# Tuning a minibinder against an archaeal DUF433 protein

The target is a DUF433 domain-containing protein from Archaea.

Target sequence: MGIVRDSDHSDGTPTVEGTGIRVKDIASAYEHSGYDPDEITQLYPDLTLADVHRALAYYYDHIEDFRSPSSEPTPA

Starting minibinder sequence: MSAEEVFEEFAEIAELLESGDPARILRGIERFAELVEREPLARGMREGRSLVRYVLAQIEDERLAERLRRAMARN

In silico complex, binder last:
């Protein structure tokens, strides 16, 4: 599954397609709470391990967008 | 390799491992072992350490398992 933004349901914050789970929540579990990717799939059973790794790849590729308190992507 | 490239490679490996197909699973295991042997970033990242647990659970060939354990210890 890819990473998508759905302004109707998540205010345009990136989510894992089909799950509604926000990339920022996955990244917070990984970086701040210390959960490894396989443990994150236990926290969010709708995620596959591939989904978690794709979300983290997205997070680090777009890391500037996740440093603000609002966690919104930078407008074009 | 950049960290983004390593994360994307891990995602592709995880997809192979989750495929349910023994040939694709074996390919994923071998691809992971080659990556962590070659790339210090891949074996040093928490993501690599997490994926190694999942990979080791899938391995039937003890020689490949030992090769992988040795590769992960190189850091």
């Amino acid at each position: 599954m890819g990473i998508v933004r759905d302004s109707d349901h998540s205010d345009g914050t990136p989510t894992v397609e089909g799950t509604g789970i926000r990339v920022k929540d996955i990244a917070s579990a990984y970086e701040h709470s210390g959960y490894d990717p396989d443990e994150i799939t236990q926290l969010y059973p709708d995620l596959t391990l591939a989904d978690v790794h794709r979300a983290l790849a997205y997070y680090y590729d777009h890391i500037e967008d996740f440093r603000s308190p609002s966690s919104e992507p930078t407008p074009a | 390799m950049s960290a983004e490239e390593v994360f994307e490679e891990f995602a592709e490996i995880a997809e192979l491992l989750e495929s349910g197909d023994p040939a694709r699973i074996l390919r994923g295991i071998e691809r992971f072992a080659e990556l962590v042997e070659r790339e210090p970033l891949a074996r040093g990242m928490r993501e690599g350490r997490s994926l190694v647990r999942y990979v080791l659970a899938q391995i039937e060939d003890e020689r490949l398992a030992e090769r992988l354990r040795r590769a992960m210890a190189r850091n």

Every structure described here, and every gain, loss or lack of effect, is a computational estimate rather than a measurement.

## 1. Tyr54 to Ile

Problem: What happens when Tyr54, in the binder's fourth helix, becomes Ile?

Solution: Predicted binding is about the same, so the starting design remains the parent sequence. The tyrosine rests against target Leu49, while the smaller isoleucine only grazes Leu49 and Asp38. A hydrophobic side chain with a looser fit appears to be tolerated here.

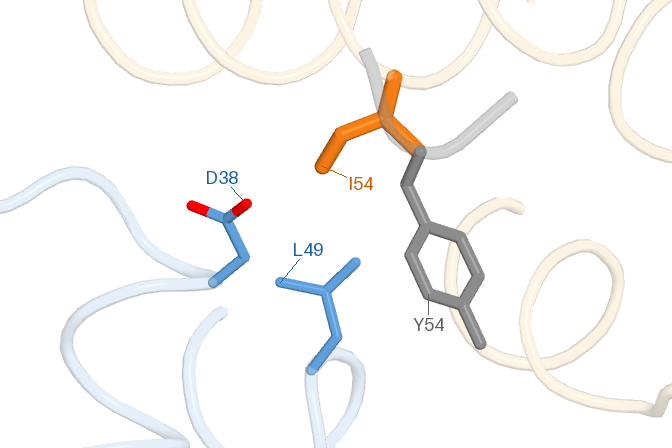
Binder Tyr54 to Ile, with the old side chain in gray, the new one in orange, and target Asp38 and Leu49 in blue. The close-ups each come from a single predicted structure, whose polar contacts are dashed; the discussion ignores those that don't recur across predictions.

## 2. Phe7 to Tyr

Problem: Does mutating Phe7 to Tyr in the binder's first helix matter?

Solution: The variant performs much like the parent sequence in silico and is not kept. Phenylalanine lies against target Leu56, Ala57 and Tyr60. Tyrosine, which adds a hydroxyl, keeps Ala57 and Tyr60 but loses Leu56, and binder Arg46 stops leaning on target Gly34, all at no evident cost.

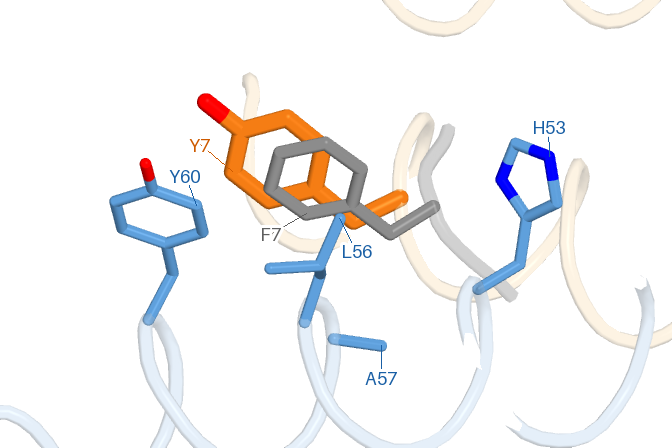
Binder Phe7 to Tyr, beside target His53, Leu56, Ala57 and Tyr60.

## 3. Glu8 to Arg

Problem: What does a charge reversal in the binder's first helix, Glu8 to Arg, do?

Solution: Expected affinity is essentially unchanged, and the parent sequence stays. Glutamate sits against target Ala57, which arginine only brushes. Neither forms a salt bridge with the target, which may be why the two are interchangeable.

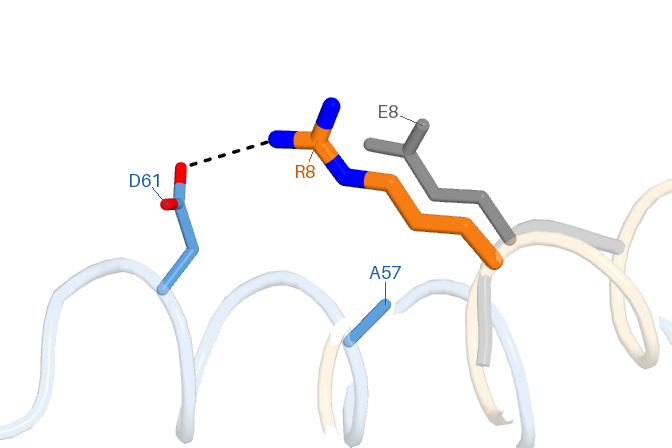
Binder Glu8 to Arg, with target Ala57 and Asp61.

## 4. Ala11 to Met

Problem: How does the binder respond to Ala11 to Met, midway along its first helix?

Solution: Predicted binding is weaker, so alanine stays. Its methyl group nestles against target His53 and Arg54, whereas the methionine variant cannot be placed reliably on the target. The helices probably approach too closely here to admit a long side chain.

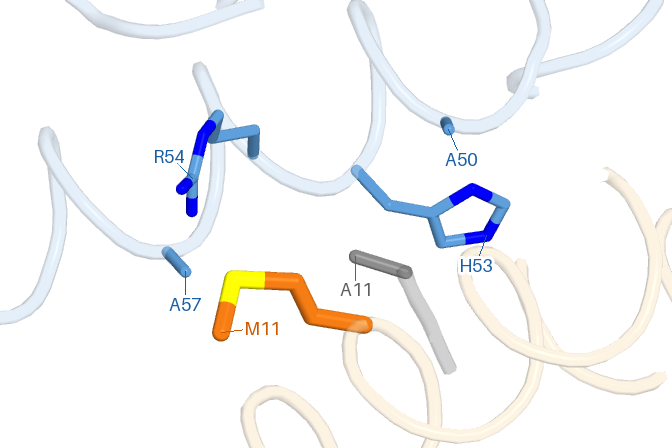
Binder Ala11 to Met, among target Ala50, His53, Arg54 and Ala57.

## 5. Phe7 to Arg

Problem: What if binder Phe7 becomes Arg, trading an aromatic ring for a positive charge?

Solution: This mutation is expected to enhance affinity greatly, and it enters the parent sequence. Arginine keeps the contacts with target Ala57 and Tyr60 and gives up Leu56, while binder Arg46 no longer presses against target Gly34.

Tyrosine produced the same changes with no benefit, so contacts alone do not explain the gain. Charge may: the target is acidic overall, and its Asp61 follows Tyr60, although no salt bridge to Arg7 appears.

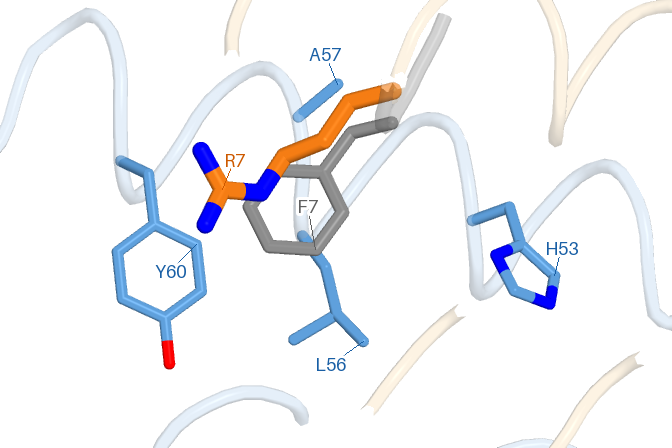
Binder Phe7 to Arg, facing target His53, Leu56, Ala57 and Tyr60.

## 6. Glu4 to Ala

Problem: What comes of Glu4 to Ala, near the start of the binder's first helix?

Solution: The variant outperforms the parent sequence in silico, and Ala4 is carried forward with Arg7. Glutamate lay against target Asp61, placing negative charges close together, while alanine hardly reaches it. Relief of that repulsion is the likely benefit.

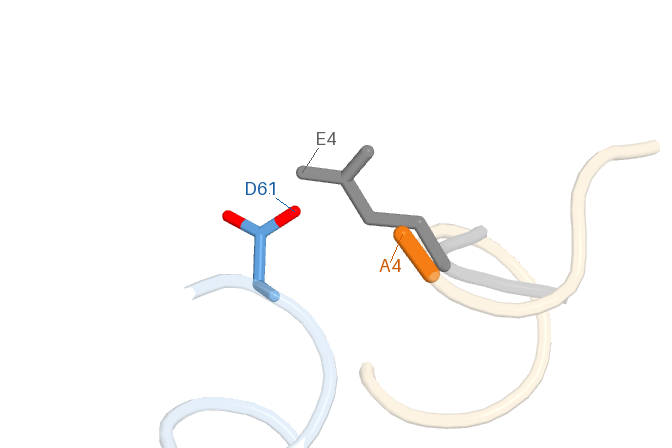
Binder Glu4 to Ala, next to target Asp61.

## 7. Tyr54 to Arg

Problem: How does Tyr54 to Arg fare in the binder's fourth helix?

Solution: Predicted binding is far weaker, and tyrosine is retained. Its ring meets target Leu49, but the arginine variant has no dependable binding arrangement to inspect. Since isoleucine was tolerated, a reasonable inference is that this spot suits a hydrophobic side chain better than a charged one.

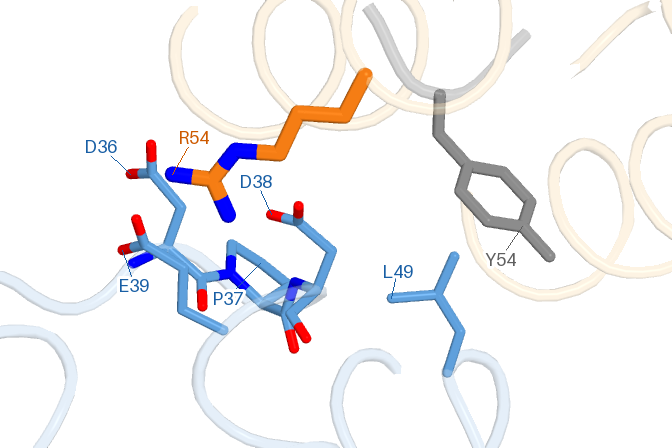
Binder Tyr54 to Arg, laid onto the parent sequence's pose, with target Asp36, Pro37, Asp38, Glu39 and Leu49.

## 8. Arg7 to Leu and Ser50 to Met

Problem: What is the joint effect of Arg7 to Leu in the binder's first helix and Ser50 to Met in its fourth?

Solution: The pair is expected to reduce affinity, and neither mutation is kept. Leucine adds target Leu56 to the Ala57 and Tyr60 contacts, and methionine lies against target Pro37 and Asp38 where serine met Asp36. Binder Ala4 and Glu8 settle against target Asp61 and Ala57, respectively, while binder Glu47 loses a backbone hydrogen bond to target Tyr30.

Losing the positive charge may outweigh the added packing, but the effects of the mutations cannot be separated.

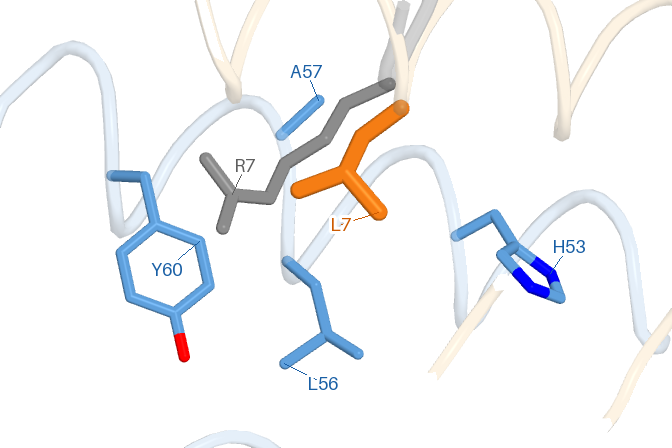
Binder Arg7 to Leu, with target His53, Leu56, Ala57 and Tyr60.

## 9. Arg46 to Met

Problem: What follows from Arg46 to Met in the binder's fourth helix?

Solution: This variant underperforms in silico, so Arg46 stays. Arginine hydrogen-bonds to the backbone of target Tyr30, Gly34 and Tyr35, rests against Tyr30 and forms a salt bridge with Asp36. Methionine, uncharged and unable to donate such bonds, only skims Tyr30. Binder Glu47 gains contact with target His53, apparently too little to replace the polar network.

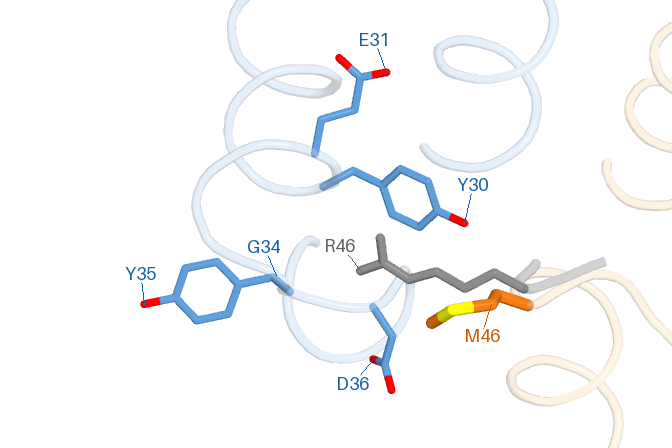
Binder Arg46 to Met, beside target Tyr30, Glu31, Gly34, Tyr35 and Asp36.

## 10. Glu47 to Ala

Problem: Does trimming the next binder residue, Glu47 to Ala, make a difference?

Solution: Predicted binding holds roughly level, and the parent sequence is unchanged. The glutamate side chain touches and hydrogen-bonds to target Tyr30. Alanine keeps only the backbone hydrogen bond to that residue, suggesting that the side chain adds little on balance.

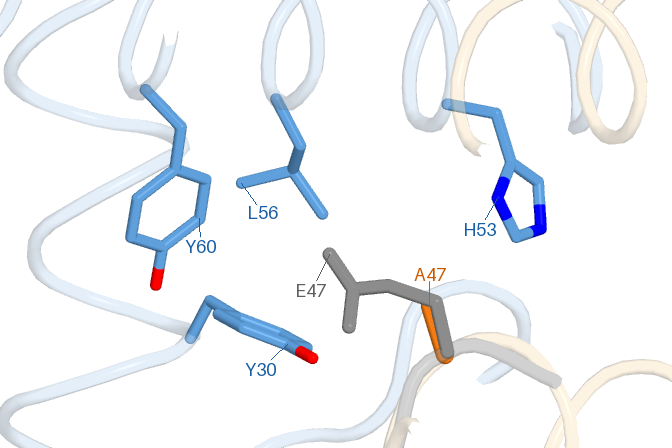
Binder Glu47 to Ala, with target Tyr30, His53, Leu56 and Tyr60.

## 11. Glu8 to Gln and Val36 to Leu

Problem: What happens when Glu8 to Gln in the binder's first helix joins Val36 to Leu in its second?

Solution: Predicted binding is stronger, and both mutations join the parent sequence. Neither old residue has a lasting target contact at this stage. Gln8 only brushes target Ala57, and Leu36 makes no steady contact either, so the contacts leave the gain unexplained. Less negative charge or better packing within the binder could contribute, but neither mutation is tested alone.

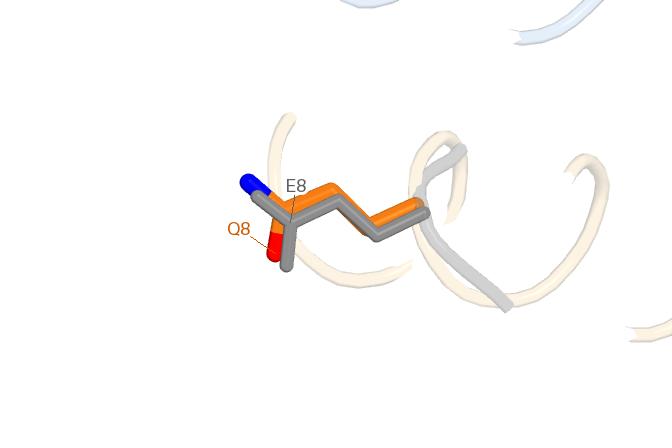
Binder Glu8 to Gln, with no target residue near enough to be drawn.

## 12. Arg7 to Met and Ser50 to Tyr

Problem: How does the binder do with Arg7 to Met alongside Ser50 to Tyr?

Solution: In silico, the combination underperforms the parent sequence and is set aside. Methionine reaches target His53 and Leu56 as well as Ala57 and Tyr60. Tyrosine extends serine's contact with target Asp36 to Pro37 and Asp38, hydrogen-bonding to the latter's backbone and side chain. Binder Ala4 also meets target Tyr60 and Asp61.

However, Arg7's charge is gone, and binder Arg53 loses its salt bridge to target Asp36. Either loss might count for more than the broader contact.

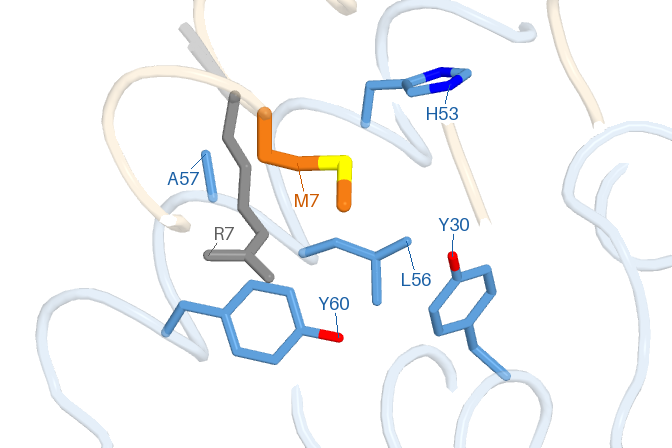
Binder Arg7 to Met, among target Tyr30, His53, Leu56, Ala57 and Tyr60.

## 13. Glu47 to Asp and Tyr54 to Pro

Problem: What do Glu47 to Asp and Tyr54 to Pro do together in the binder's fourth helix?

Solution: They are expected to reduce affinity sharply and are not adopted. In the parent sequence, Glu47 engages target Tyr30 and His53, and Tyr54 lies against target Asp38 and Leu49. The variant's placement is too uncertain to assign contacts. Proline is the likelier cause, since it disrupts helices and position 47 tolerated alanine, but aspartate may contribute.

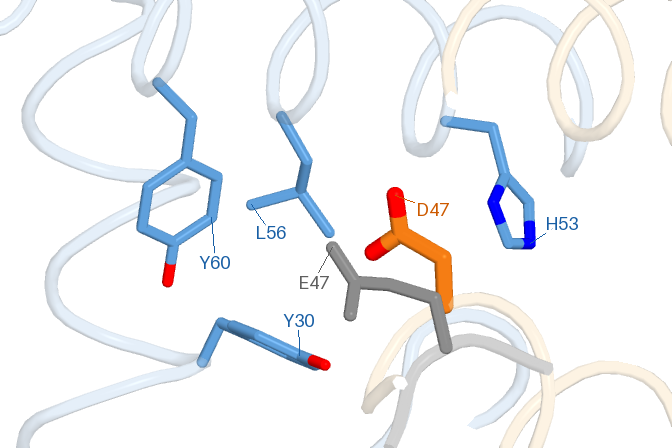
Binder Glu47 to Asp, superimposed on the parent sequence's pose, with target Tyr30, His53, Leu56 and Tyr60.

## 14. Arg7 to Tyr

Problem: How does binder Arg7 to Tyr compare with the current parent sequence?

Solution: Predicted binding is much weaker, so arginine remains. Both side chains lie against target Ala57 and Tyr60. Elsewhere, binder Ala4 gains contact with target Asp61, and binder Glu47 loses its hydrogen bond to target Tyr30. These shifts seem too small for such a drop, which supports the idea that positive charge matters at position 7.

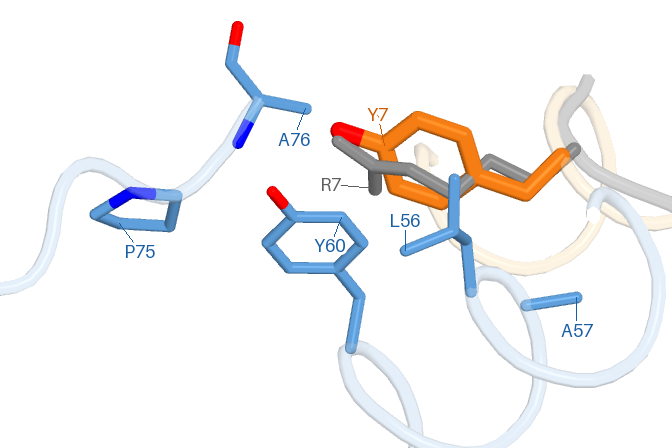
Binder Arg7 to Tyr, near target Leu56, Ala57, Tyr60, Pro75 and Ala76.

## 15. Glu18 to Arg

Problem: What is the effect of Glu18 to Arg, toward the end of the binder's first helix?

Solution: The variant underperforms by a wide margin in silico and is dropped. Glutamate fits against target Thr48 and Leu49 and hydrogen-bonds to the backbone of Leu49 and Ala50. These begin a target helix, where exposed backbone NH groups typically welcome a negative charge. Arginine probably cannot fill that role, and its variant yields no trustworthy model of the complex.

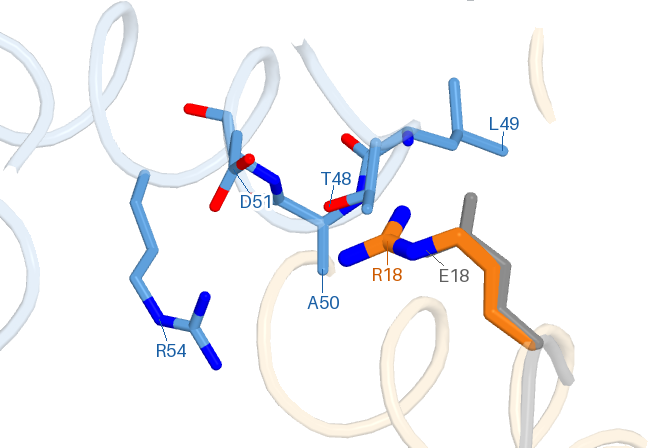
Binder Glu18 to Arg, laid onto the parent sequence's pose, with target Thr48, Leu49, Ala50, Asp51 and Arg54.

## 16. Ala4 to His and Arg46 to Ile

Problem: What results from combining Ala4 to His with Arg46 to Ile in the binder?

Solution: Expected affinity falls steeply, and the parent sequence stands. Histidine touches and hydrogen-bonds to target Asp61, which alanine scarcely reached. Isoleucine meets target Asp36 but lacks arginine's salt bridge, backbone hydrogen bonds and Tyr30 contact. Binder Glu18 gains a hydrogen bond to target Thr48, and binder Ser50 trades its contact with target Asp36 for a bond to the Asp38 backbone.

Losing Arg46 plausibly contributes, as with methionine, though histidine's share is unknown.

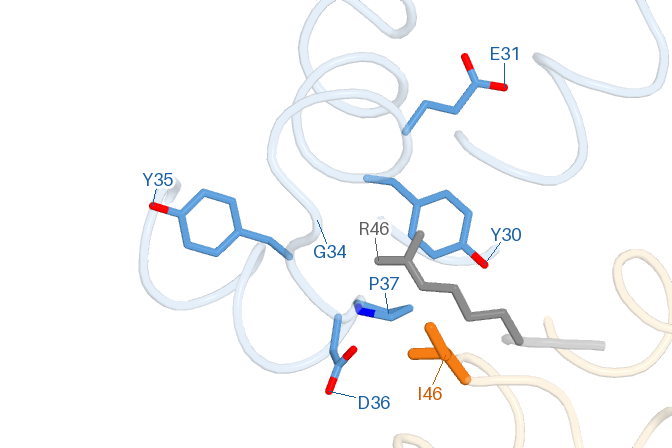
Binder Arg46 to Ile, beside target Tyr30, Glu31, Gly34, Tyr35, Asp36 and Pro37.

## 17. Glu18 to Asp and Arg46 to Ala

Problem: How do shorter binder side chains, from Glu18 to Asp and Arg46 to Ala, affect the prediction?

Solution: Modelled binding is far weaker, and neither mutation is carried forward. Aspartate still bonds to the backbone of target Leu49, but loses the bond to Ala50 and the packing against Thr48 and Leu49. Alanine reduces Arg46's network to a faint touch on target Tyr30. Both polar anchors are eroded, so the cost cannot be assigned to either alone.

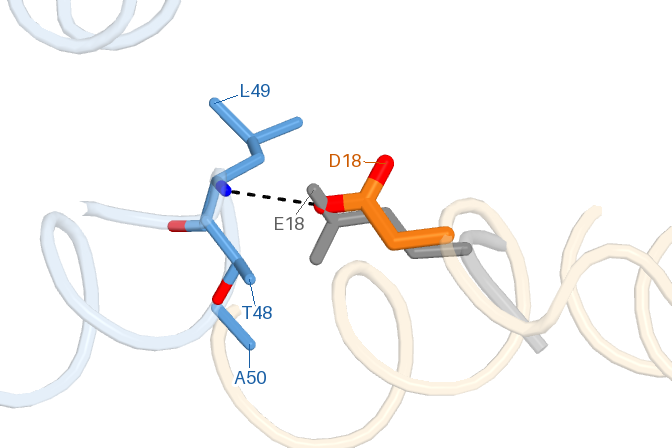
Binder Glu18 to Asp, with target Thr48, Leu49 and Ala50.

## 18. Val6 to Ile

Problem: Does Val6 to Ile in the binder's first helix change anything?

Solution: No appreciable change in affinity is predicted, and valine stays. Neither residue makes sustained contact with the target, and the binder appears to accommodate the extra carbon.

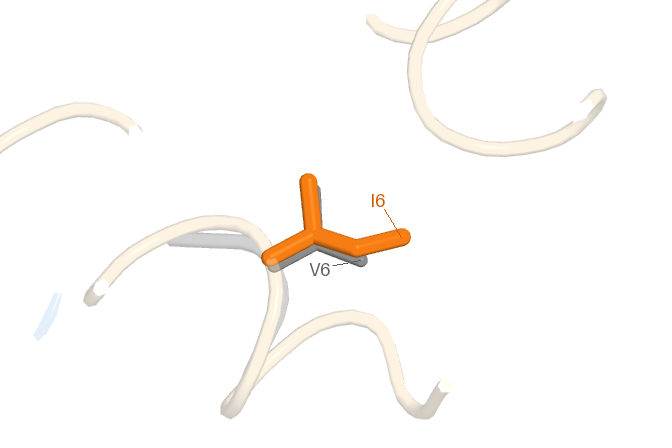
Binder Val6 to Ile, with no target residue close enough to show.

## The best design and what the target wants

The best design is variant 11, which carries Glu4 to Ala, Phe7 to Arg, Glu8 to Gln and Val36 to Leu. Its predicted binding is far stronger than the starting design's, and its interface is modelled with confidence.

Final sequence: MSAAEVRQEFAEIAELLESGDPARILRGIERFAELLEREPLARGMREGRSLVRYVLAQIEDERLAERLRRAMARN

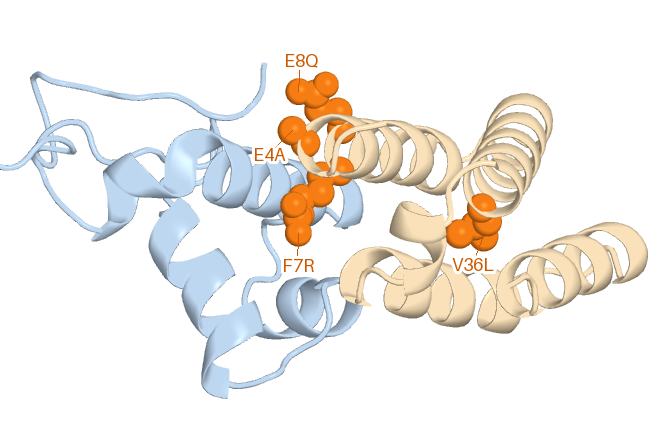
The whole final complex, with the target in pale blue, the binder in pale orange and the side chains that differ from the start as orange spheres.

The predictions favor an interface carried by the binder's first and fourth helices. On the first, they prefer arginine at position 7 against target Ala57 and Tyr60, a small residue at 11 against target His53 and Arg54, and glutamate at 18 to bond with the backbone of target Leu49 and Ala50. Binder Phe10 and Ala14 add packing, and Glu15 forms a salt bridge with target Arg54, though these positions were not varied.

On the fourth helix, they favor arginine at 46 to engage the target's Tyr30 and its Gly34 to Asp36 loop, and a hydrophobic side chain such as tyrosine or isoleucine at 54, near target Leu49. Binder Arg53, also not varied, pairs with target Asp36.

The predictions argue against a negative charge at binder position 4 beside target Asp61, bulk at 11, arginine at 18 or 54, and probably proline in the fourth helix. They also discourage giving up Arg7 or Arg46, even in variants that gain contacts elsewhere.